User: Here is the target, a copper chaperone from Chloroflexota: MQKTFTIPTISCNHCLMSIKRELKFVDGVDYIDGHVEAKTVLVSYTSDAALDQARAALAEAGYAPTN
And here is the starting antibody Fv: VH: EVQLVESGGGLVQPGGSLRLSCAASEFILSKRPMSWVRQAPGKGLEWVSVIKPSGSADYADSVKGRFTISRDNSKNTLYLQMNSLRAEDTGVYYCARLLQSRLDYWGQGTLVTVSS VL: DIQMTQSPSSLSASVGDRVTITCQASQDIDDNVNWYQQKPGKAPKLLIFDATRLKTGVPSRFSASGSGTDFTFTISSLQPEDIATYYCHQNEHKAGTFGQGTRLEIK

Co-folded model of the target and the binder:
């Protein structure tokens, strides 16, 4: 299963690396790709619970998705 | 400001057990990955264990099977249960919060001495 | 596991000197290197993360550079309060690992 997060606080490639490193510690979610201009990150996920945990982790780190 | 306060260190004989605690304030401990890092007297830093928000954990090879990281979310407290202690486990034990890849806040540490 | 080899293990320098500490990873870790300062009797404190980025409140005399396997930490003008042991730390692969530390003294 895949999800595209829209994350308005993305401003550079380093933001994408920070998001990838946050998701490293979220079980059931894998970083696939990111786009600075679009302010998006593509992930794969194994369950809705894993996706919710990813959303919460990103929000706490200052990278809250809008979706 | 984020604070981490370790407790439960002390003198214990080889083969003994000890449980360390780390009380967190100003953040929800269960929402962050948390680590234990130790330092033998006069030596460098050594990672011991991490617990993820999911509750899954990982351990350094030197402590696998003897140490268990856990938490009590209602008390916002991290634990390290240390069993079958050895002299080489002697050191200061720090709890630390993980942000992305870095340990951004550390407690002041608690001393564990394993000696006859 | 990734080994972090830190050099030198200790050094002595005068106030105002430029101090350089290096760290070499046993394999490519991109920019996933952090630098910590541990003053005598105190807990470690994060100074620099992601190879080059200063934590808020860290004096500008501290800097770092590198990517891949070779990393450098610099104090541009050593101050008396910089007496500490400095550690590099990687967390790109599996369990994070620390360098063995560099003890910095003022002569």
Where do they meet?

Expert: The structures and binding effects discussed here are all computed, not measured. Numbering runs sequentially along each chain. The site covers the target's helical residues H14, S18, R21, E22, K24, F25 and E60, plus D27 in a loop. The light chain meets H14, R21 and K24. The heavy chain reaches S18, R21, E22 and E60, lies against F25, and holds D27 through CDR-H2.

User: Suppose heavy Q100->A + light N32->D + light R53->F are present. Does the antibody become a poorer binder?

Expert: No, it is predicted to be a better one, and this becomes the working design. Heavy A100 gives up the glutamine's side-chain hydrogen bond to target E22 but keeps the backbone one. Light D32 adds salt bridges to target R21 and K24, where asparagine only rested against R21. Light F53 loses a hydrogen bond to target H14 but still lies against it. An acid between basic residues plausibly helps, though the changes cannot be credited separately.

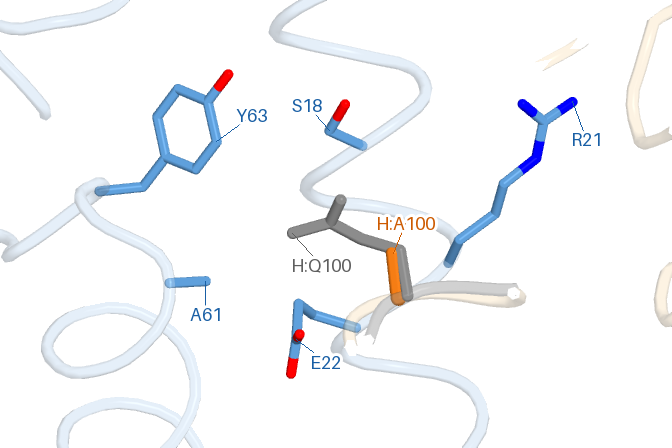
Heavy Q100->A near target S18, R21 and E22, with the old side chain gray, the new one orange and target residues blue. The close-ups each come from a single predicted structure, whose polar contacts are dashed; the discussion ignores those that don't recur across predictions.

User: How does heavy D58->Y + light V33->L + light H93->P rank against the working design?

Expert: About level in predicted binding, so the working design stays. Heavy 58 and light 33 have no lasting contact with the target before or after. Light P93 newly meets target K24 and F25, while light N91 loses its backbone hydrogen bond to K24, so gain and loss may cancel.

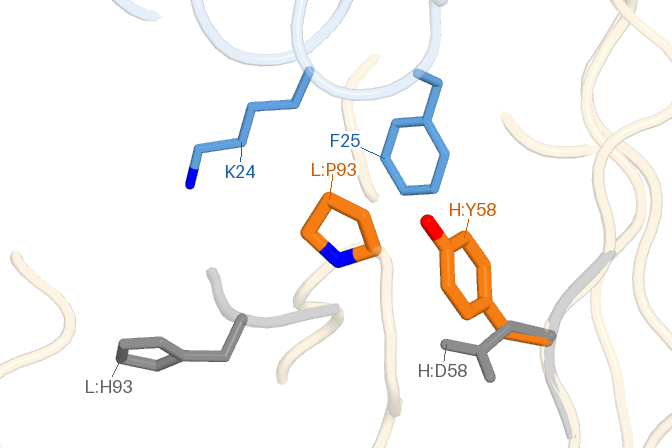
Light H93->P + heavy D58->Y with target K24 and F25, the old binder laid onto the new pose.

User: Does heavy R32->K + heavy K52->Y + light D31->W + light H93->D retain, exceed or fall short of the working design's binding?

Expert: It falls far short in the prediction and is dropped. Heavy R32, heavy K52 and light D31 form salt bridges with target E22, D27 and R21, respectively, while light H93 has no stable contact. The variant cannot be placed reliably on the target, so its contacts are unknown. Disturbing those charge pairs together is a possible cause.

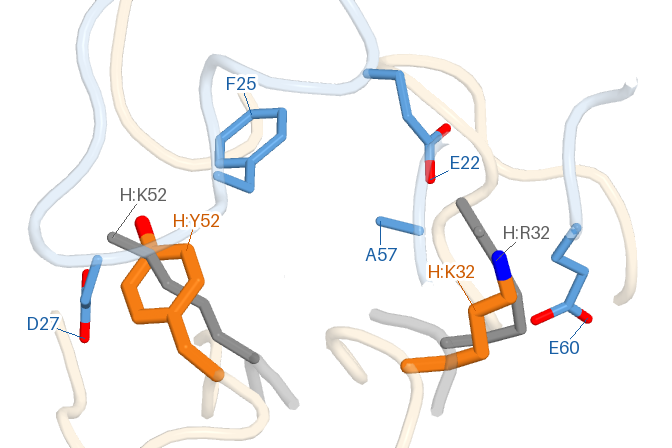
Heavy R32->K + heavy K52->Y with target E22, F25, D27 and E60.

User: Does heavy L99->K + light E92->G + light H93->P compromise recognition?

Expert: No, predicted recognition is essentially unaffected, and the working design stands. Heavy 99 trades contact with target A61 for a brush with E22. Light 92 loses its backbone hydrogen bond to target K24, and both G92 and P93 only graze K24 and F25. The lost contacts seem dispensable here.

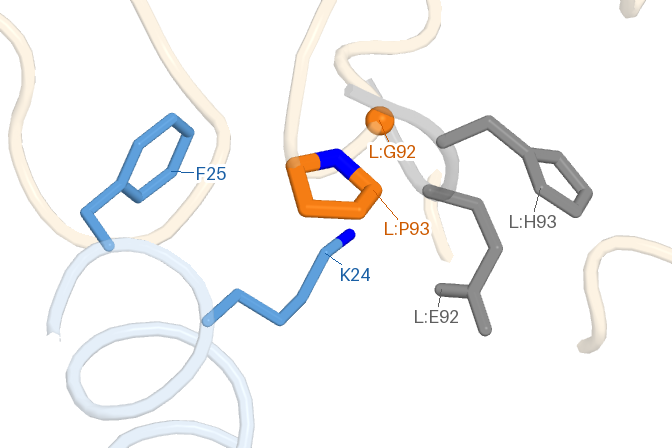
Light E92->G + light H93->P with target K24 and F25, the old binder laid onto the new pose.

User: Will heavy K52->I + heavy L99->K + light H93->P let the antibody engage the target more strongly?

Expert: Yes, it is predicted to bind more strongly, and all three changes carry forward. Heavy 52 exchanges its salt bridge to target D27 for nonpolar contact with F25. Heavy K99 again only brushes E22, and light P93 settles against K24. Hydrogen bonds from heavy S54 to D27 and light N91 to K24 disappear. Since K99 and P93 also occur in the previous, level design, isoleucine covering the F25 ring is the likeliest explanation, though it is not tested alone.

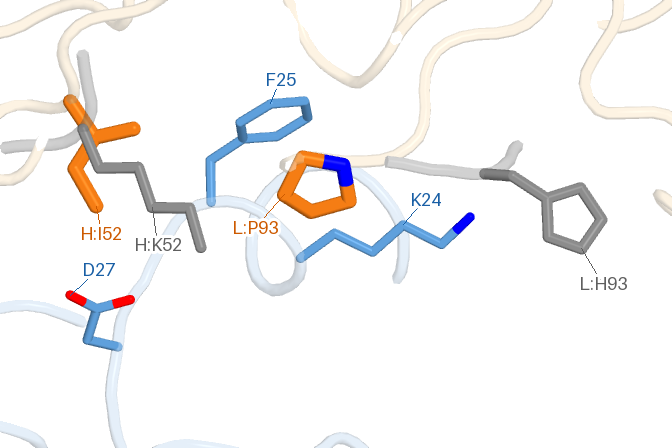
Heavy K52->I + light H93->P beside target K24, F25 and D27.

User: What is the expected effect of heavy I52->P + heavy L98->Y + heavy A100->S + light F53->G?

Expert: It is expected to diminish binding greatly, so it is set aside. Heavy P52 scarcely reaches target F25, although heavy Y98 still lies against it. Heavy S100 adds a hydrogen bond to target E22 but no longer rests against R21, and light G53 leaves H14. Heavy S54 regains its bond to D27. The added hydrogen bonds apparently cannot make up for the lost packing.

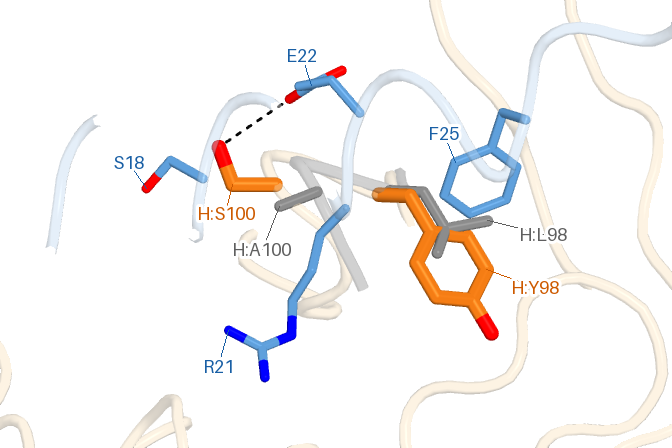
Heavy A100->S + heavy L98->Y with target S18, R21, E22 and F25.

User: Suppose the changes are heavy P33->D + heavy S56->D + heavy L98->I + heavy A100->L. Is that a poorer binder?

Expert: Yes, a far poorer one by prediction, and it is not kept. In the working design, heavy P33 and L98 touch target F25, S56 hydrogen-bonds to D27, and A100 sits against R21 and E22. No dependable binding arrangement emerges for the variant. Acids beside the F25 ring and the acidic D27 could both be unfavorable, but that is inference from chemistry alone.

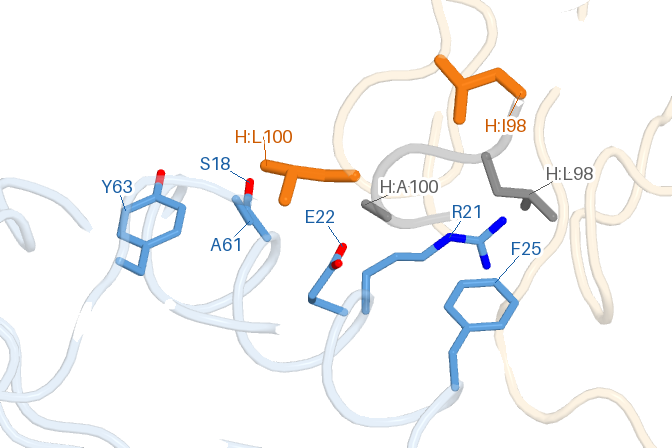
Heavy A100->L + heavy L98->I with target R21, E22 and F25.

User: Where does heavy D58->Y + light K55->H + light N91->M + light E92->G rank?

Expert: Above the working design in predicted binding, and it takes over. Light M91, in CDR-L3, lies against target F25, which asparagine only grazed, and restores the backbone hydrogen bond to K24. Light G92 gives up the glutamate's salt bridge to K24. Heavy Y58 just reaches D27, and light 55 stays off the target. Heavy S54 and S101 gain hydrogen bonds to D27 and K24, respectively. Methionine's flexible, nonpolar chain may suit the ring, although no design isolates it.

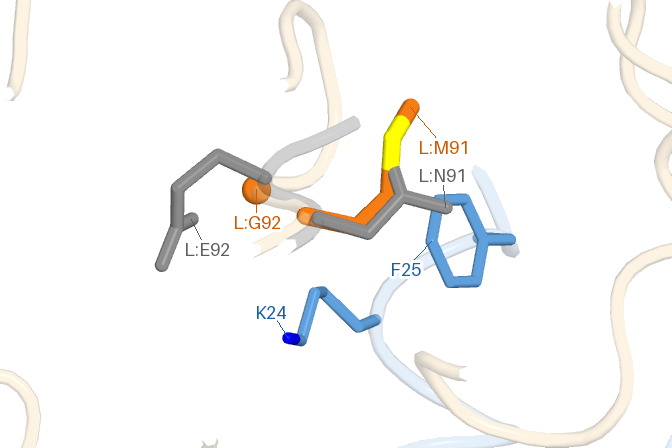
Light N91->M + light E92->G beside target K24 and F25.

User: Does heavy S101->G + light F53->R + light M91->Q retain, exceed or fall short of that binding?

Expert: It is predicted to fall far short and is discarded. Heavy G101 loses the hydrogen bond to target K24. Light Q91 leaves K24 and F25 to hydrogen-bond with R21, while light R53 still touches H14. Heavy R32 also switches from target E60 to E22. Weaker contact with K24 and F25 is a plausible cause.

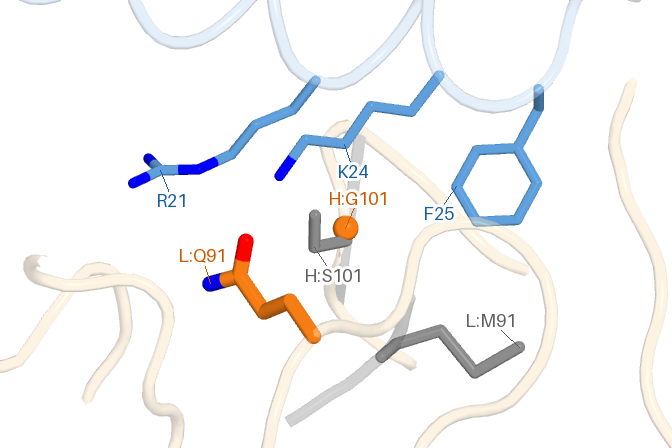
Light M91->Q + heavy S101->G with target R21, K24 and F25.

User: Is recognition compromised by heavy S56->Q + light F49->N + light M91->V?

Expert: Yes, severely in the prediction, so the working design remains. Heavy Q56 loses its hydrogen bond to target D27, as does the neighboring S54. Light 49, a framework position, goes from lying against target H14 to hardly touching it. Light V91 loses F25 and the backbone bond to K24. Valine is nonpolar but perhaps too short, though the damage spans several parts of the site.

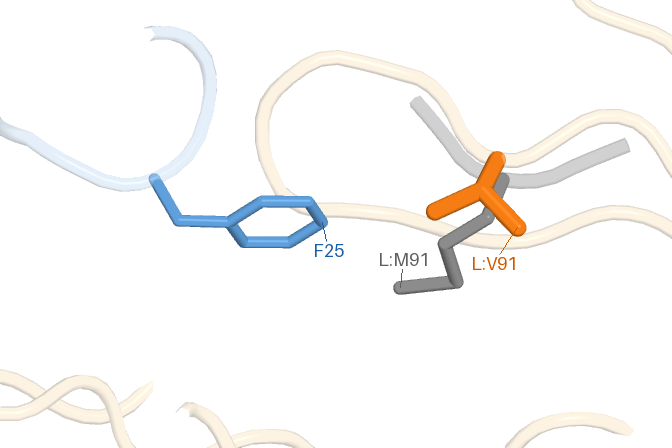
Light M91->V with target F25.

User: Will heavy S56->T + heavy Y58->R + heavy L98->S make the antibody engage more strongly?

Expert: No, it is modelled to bind less strongly and is not adopted. Heavy T56 keeps the hydrogen bond to target D27, and R58 loses only a marginal contact there. Heavy S98 no longer reaches F25, and the bonds from heavy S101 and light M91 to K24 vanish. Removing leucine from the ring probably contributes.

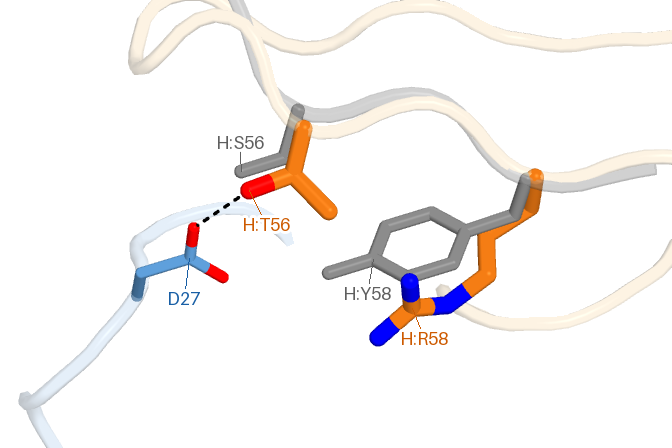
Heavy S56->T + heavy Y58->R with target D27.

User: What effect is expected from light D32->E + light F49->V + light G92->D?

Expert: Diminished binding is expected, so the working design stays. Light E32 preserves the salt bridges to target R21 and K24. Light V49 only skims H14, and D92 finds no lasting partner. Heavy S101 and light M91 again lose their bonds to K24. With the charge pairs intact, the cost may lie in those bonds and the reduced cover over H14.

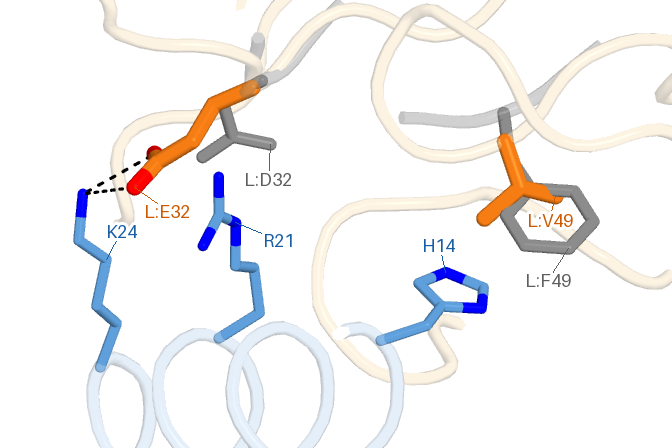
Light D32->E + light F49->V with target H14, R21 and K24.

User: Suppose it carries heavy I52->T + light D32->N + light G92->E. Does it bind more poorly?

Expert: Yes, the prediction is far poorer, and it is dropped. Heavy T52 still touches target F25 and adds a hydrogen bond to D27. Light N32 stays against R21 but loses the salt bridges to R21 and K24, while light E92 forms one to K24. An acid at light 92 seems no substitute for one at light 32, although the smaller, more polar heavy T52 may share the blame.

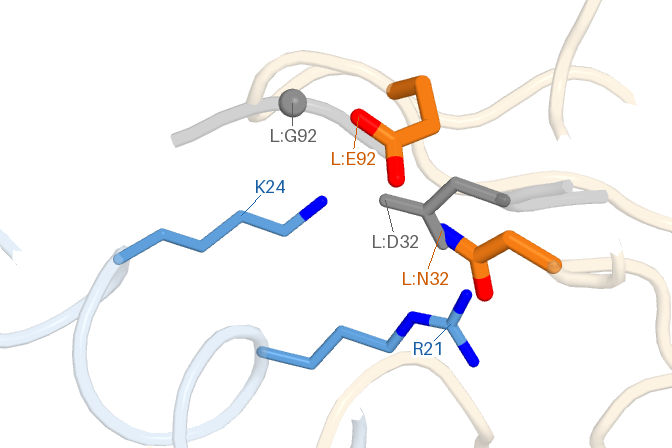
Light D32->N + light G92->E beside target R21 and K24.

User: How should heavy K31->D + light D50->Y + light G92->E be ranked?

Expert: Far below the working design in predicted binding, so it is not kept. Heavy 31 still touches target E60, but now sets acid against acid. Light Y50 spreads across H14, M17, S18 and R21 and hydrogen-bonds to S18, yet loses the aspartate's bond to H14 and salt bridge to R21. Light E92 pairs with K24, while heavy S101 and light M91 lose their bonds to it. Broader contact apparently does not offset poorer charge matching.

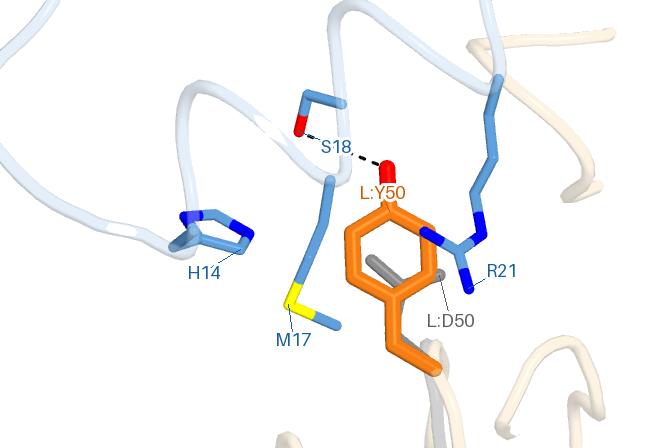
Light D50->Y with target H14, M17, S18 and R21.

User: Does heavy S54->H + heavy S101->A + light D31->S retain, exceed or fall short of the working design's binding?

Expert: It falls short by prediction and is set aside. Heavy H54 trades the hydrogen bond to target D27 for contact with Q53. Heavy A101 rests against R21 and F25 but cannot offer K24 a hydroxyl. Light S31 loses the salt bridge to R21. Each change removes a polar interaction, and the new packing seems not to compensate.

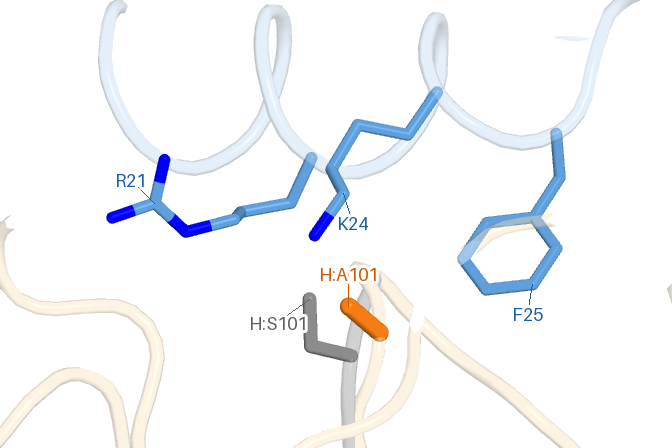
Heavy S101->A with target R21, K24 and F25.

User: Which design comes out best overall?

Expert: The working design, which is predicted to bind far better than the start, with a confidently modelled interface. It carries heavy K52->I + D58->Y + L99->K + Q100->A and light N32->D + R53->F + K55->H + N91->M + E92->G + H93->P.

Its sequence is: VH: EVQLVESGGGLVQPGGSLRLSCAASEFILSKRPMSWVRQAPGKGLEWVSVIIPSGSAYYADSVKGRFTISRDNSKNTLYLQMNSLRAEDTGVYYCARLKASRLDYWGQGTLVTVSS VL: DIQMTQSPSSLSASVGDRVTITCQASQDIDDDVNWYQQKPGKAPKLLIFDATFLHTGVPSRFSASGSGTDFTFTISSLQPEDIATYYCHQMGPKAGTFGQGTRLEIK

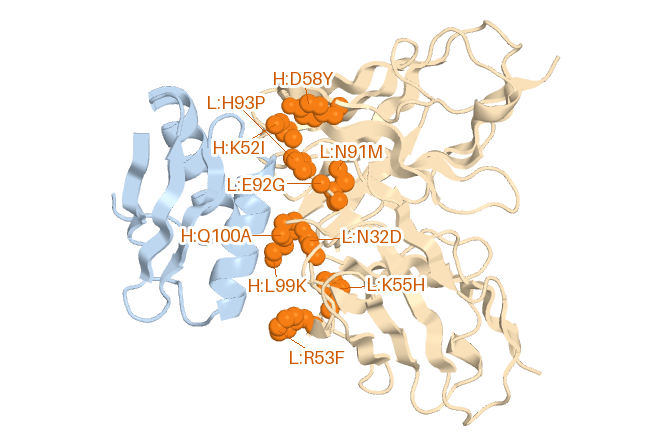
The whole final complex, with the target pale blue, the binder pale orange and side chains that differ from the start as orange spheres.

User: What does this target want from a binder?

Expert: The predictions favor nonpolar side chains around target F25, supplied by heavy P33, I52 and L98 and light M91. They favor acids facing target R21 and K24: light D31, D32 and D50 all pair with R21, and D32 also with K24. Target H14 is covered by aromatic light F49 and F53. Small hydroxyl side chains suit heavy 54 and 56 beside target D27, and heavy 101 beside K24. Heavy A100 keeps a backbone bond to target E22, and basic heavy K31 and R32 face E60.

The predictions disfavor stripping the acids from around R21, putting acids next to E60 or D27, shrinking the side chains over F25 or H14, and trading these contacts for extra hydrogen bonds. Because every design combines several changes, these patterns are firmer than the credit given to any one residue.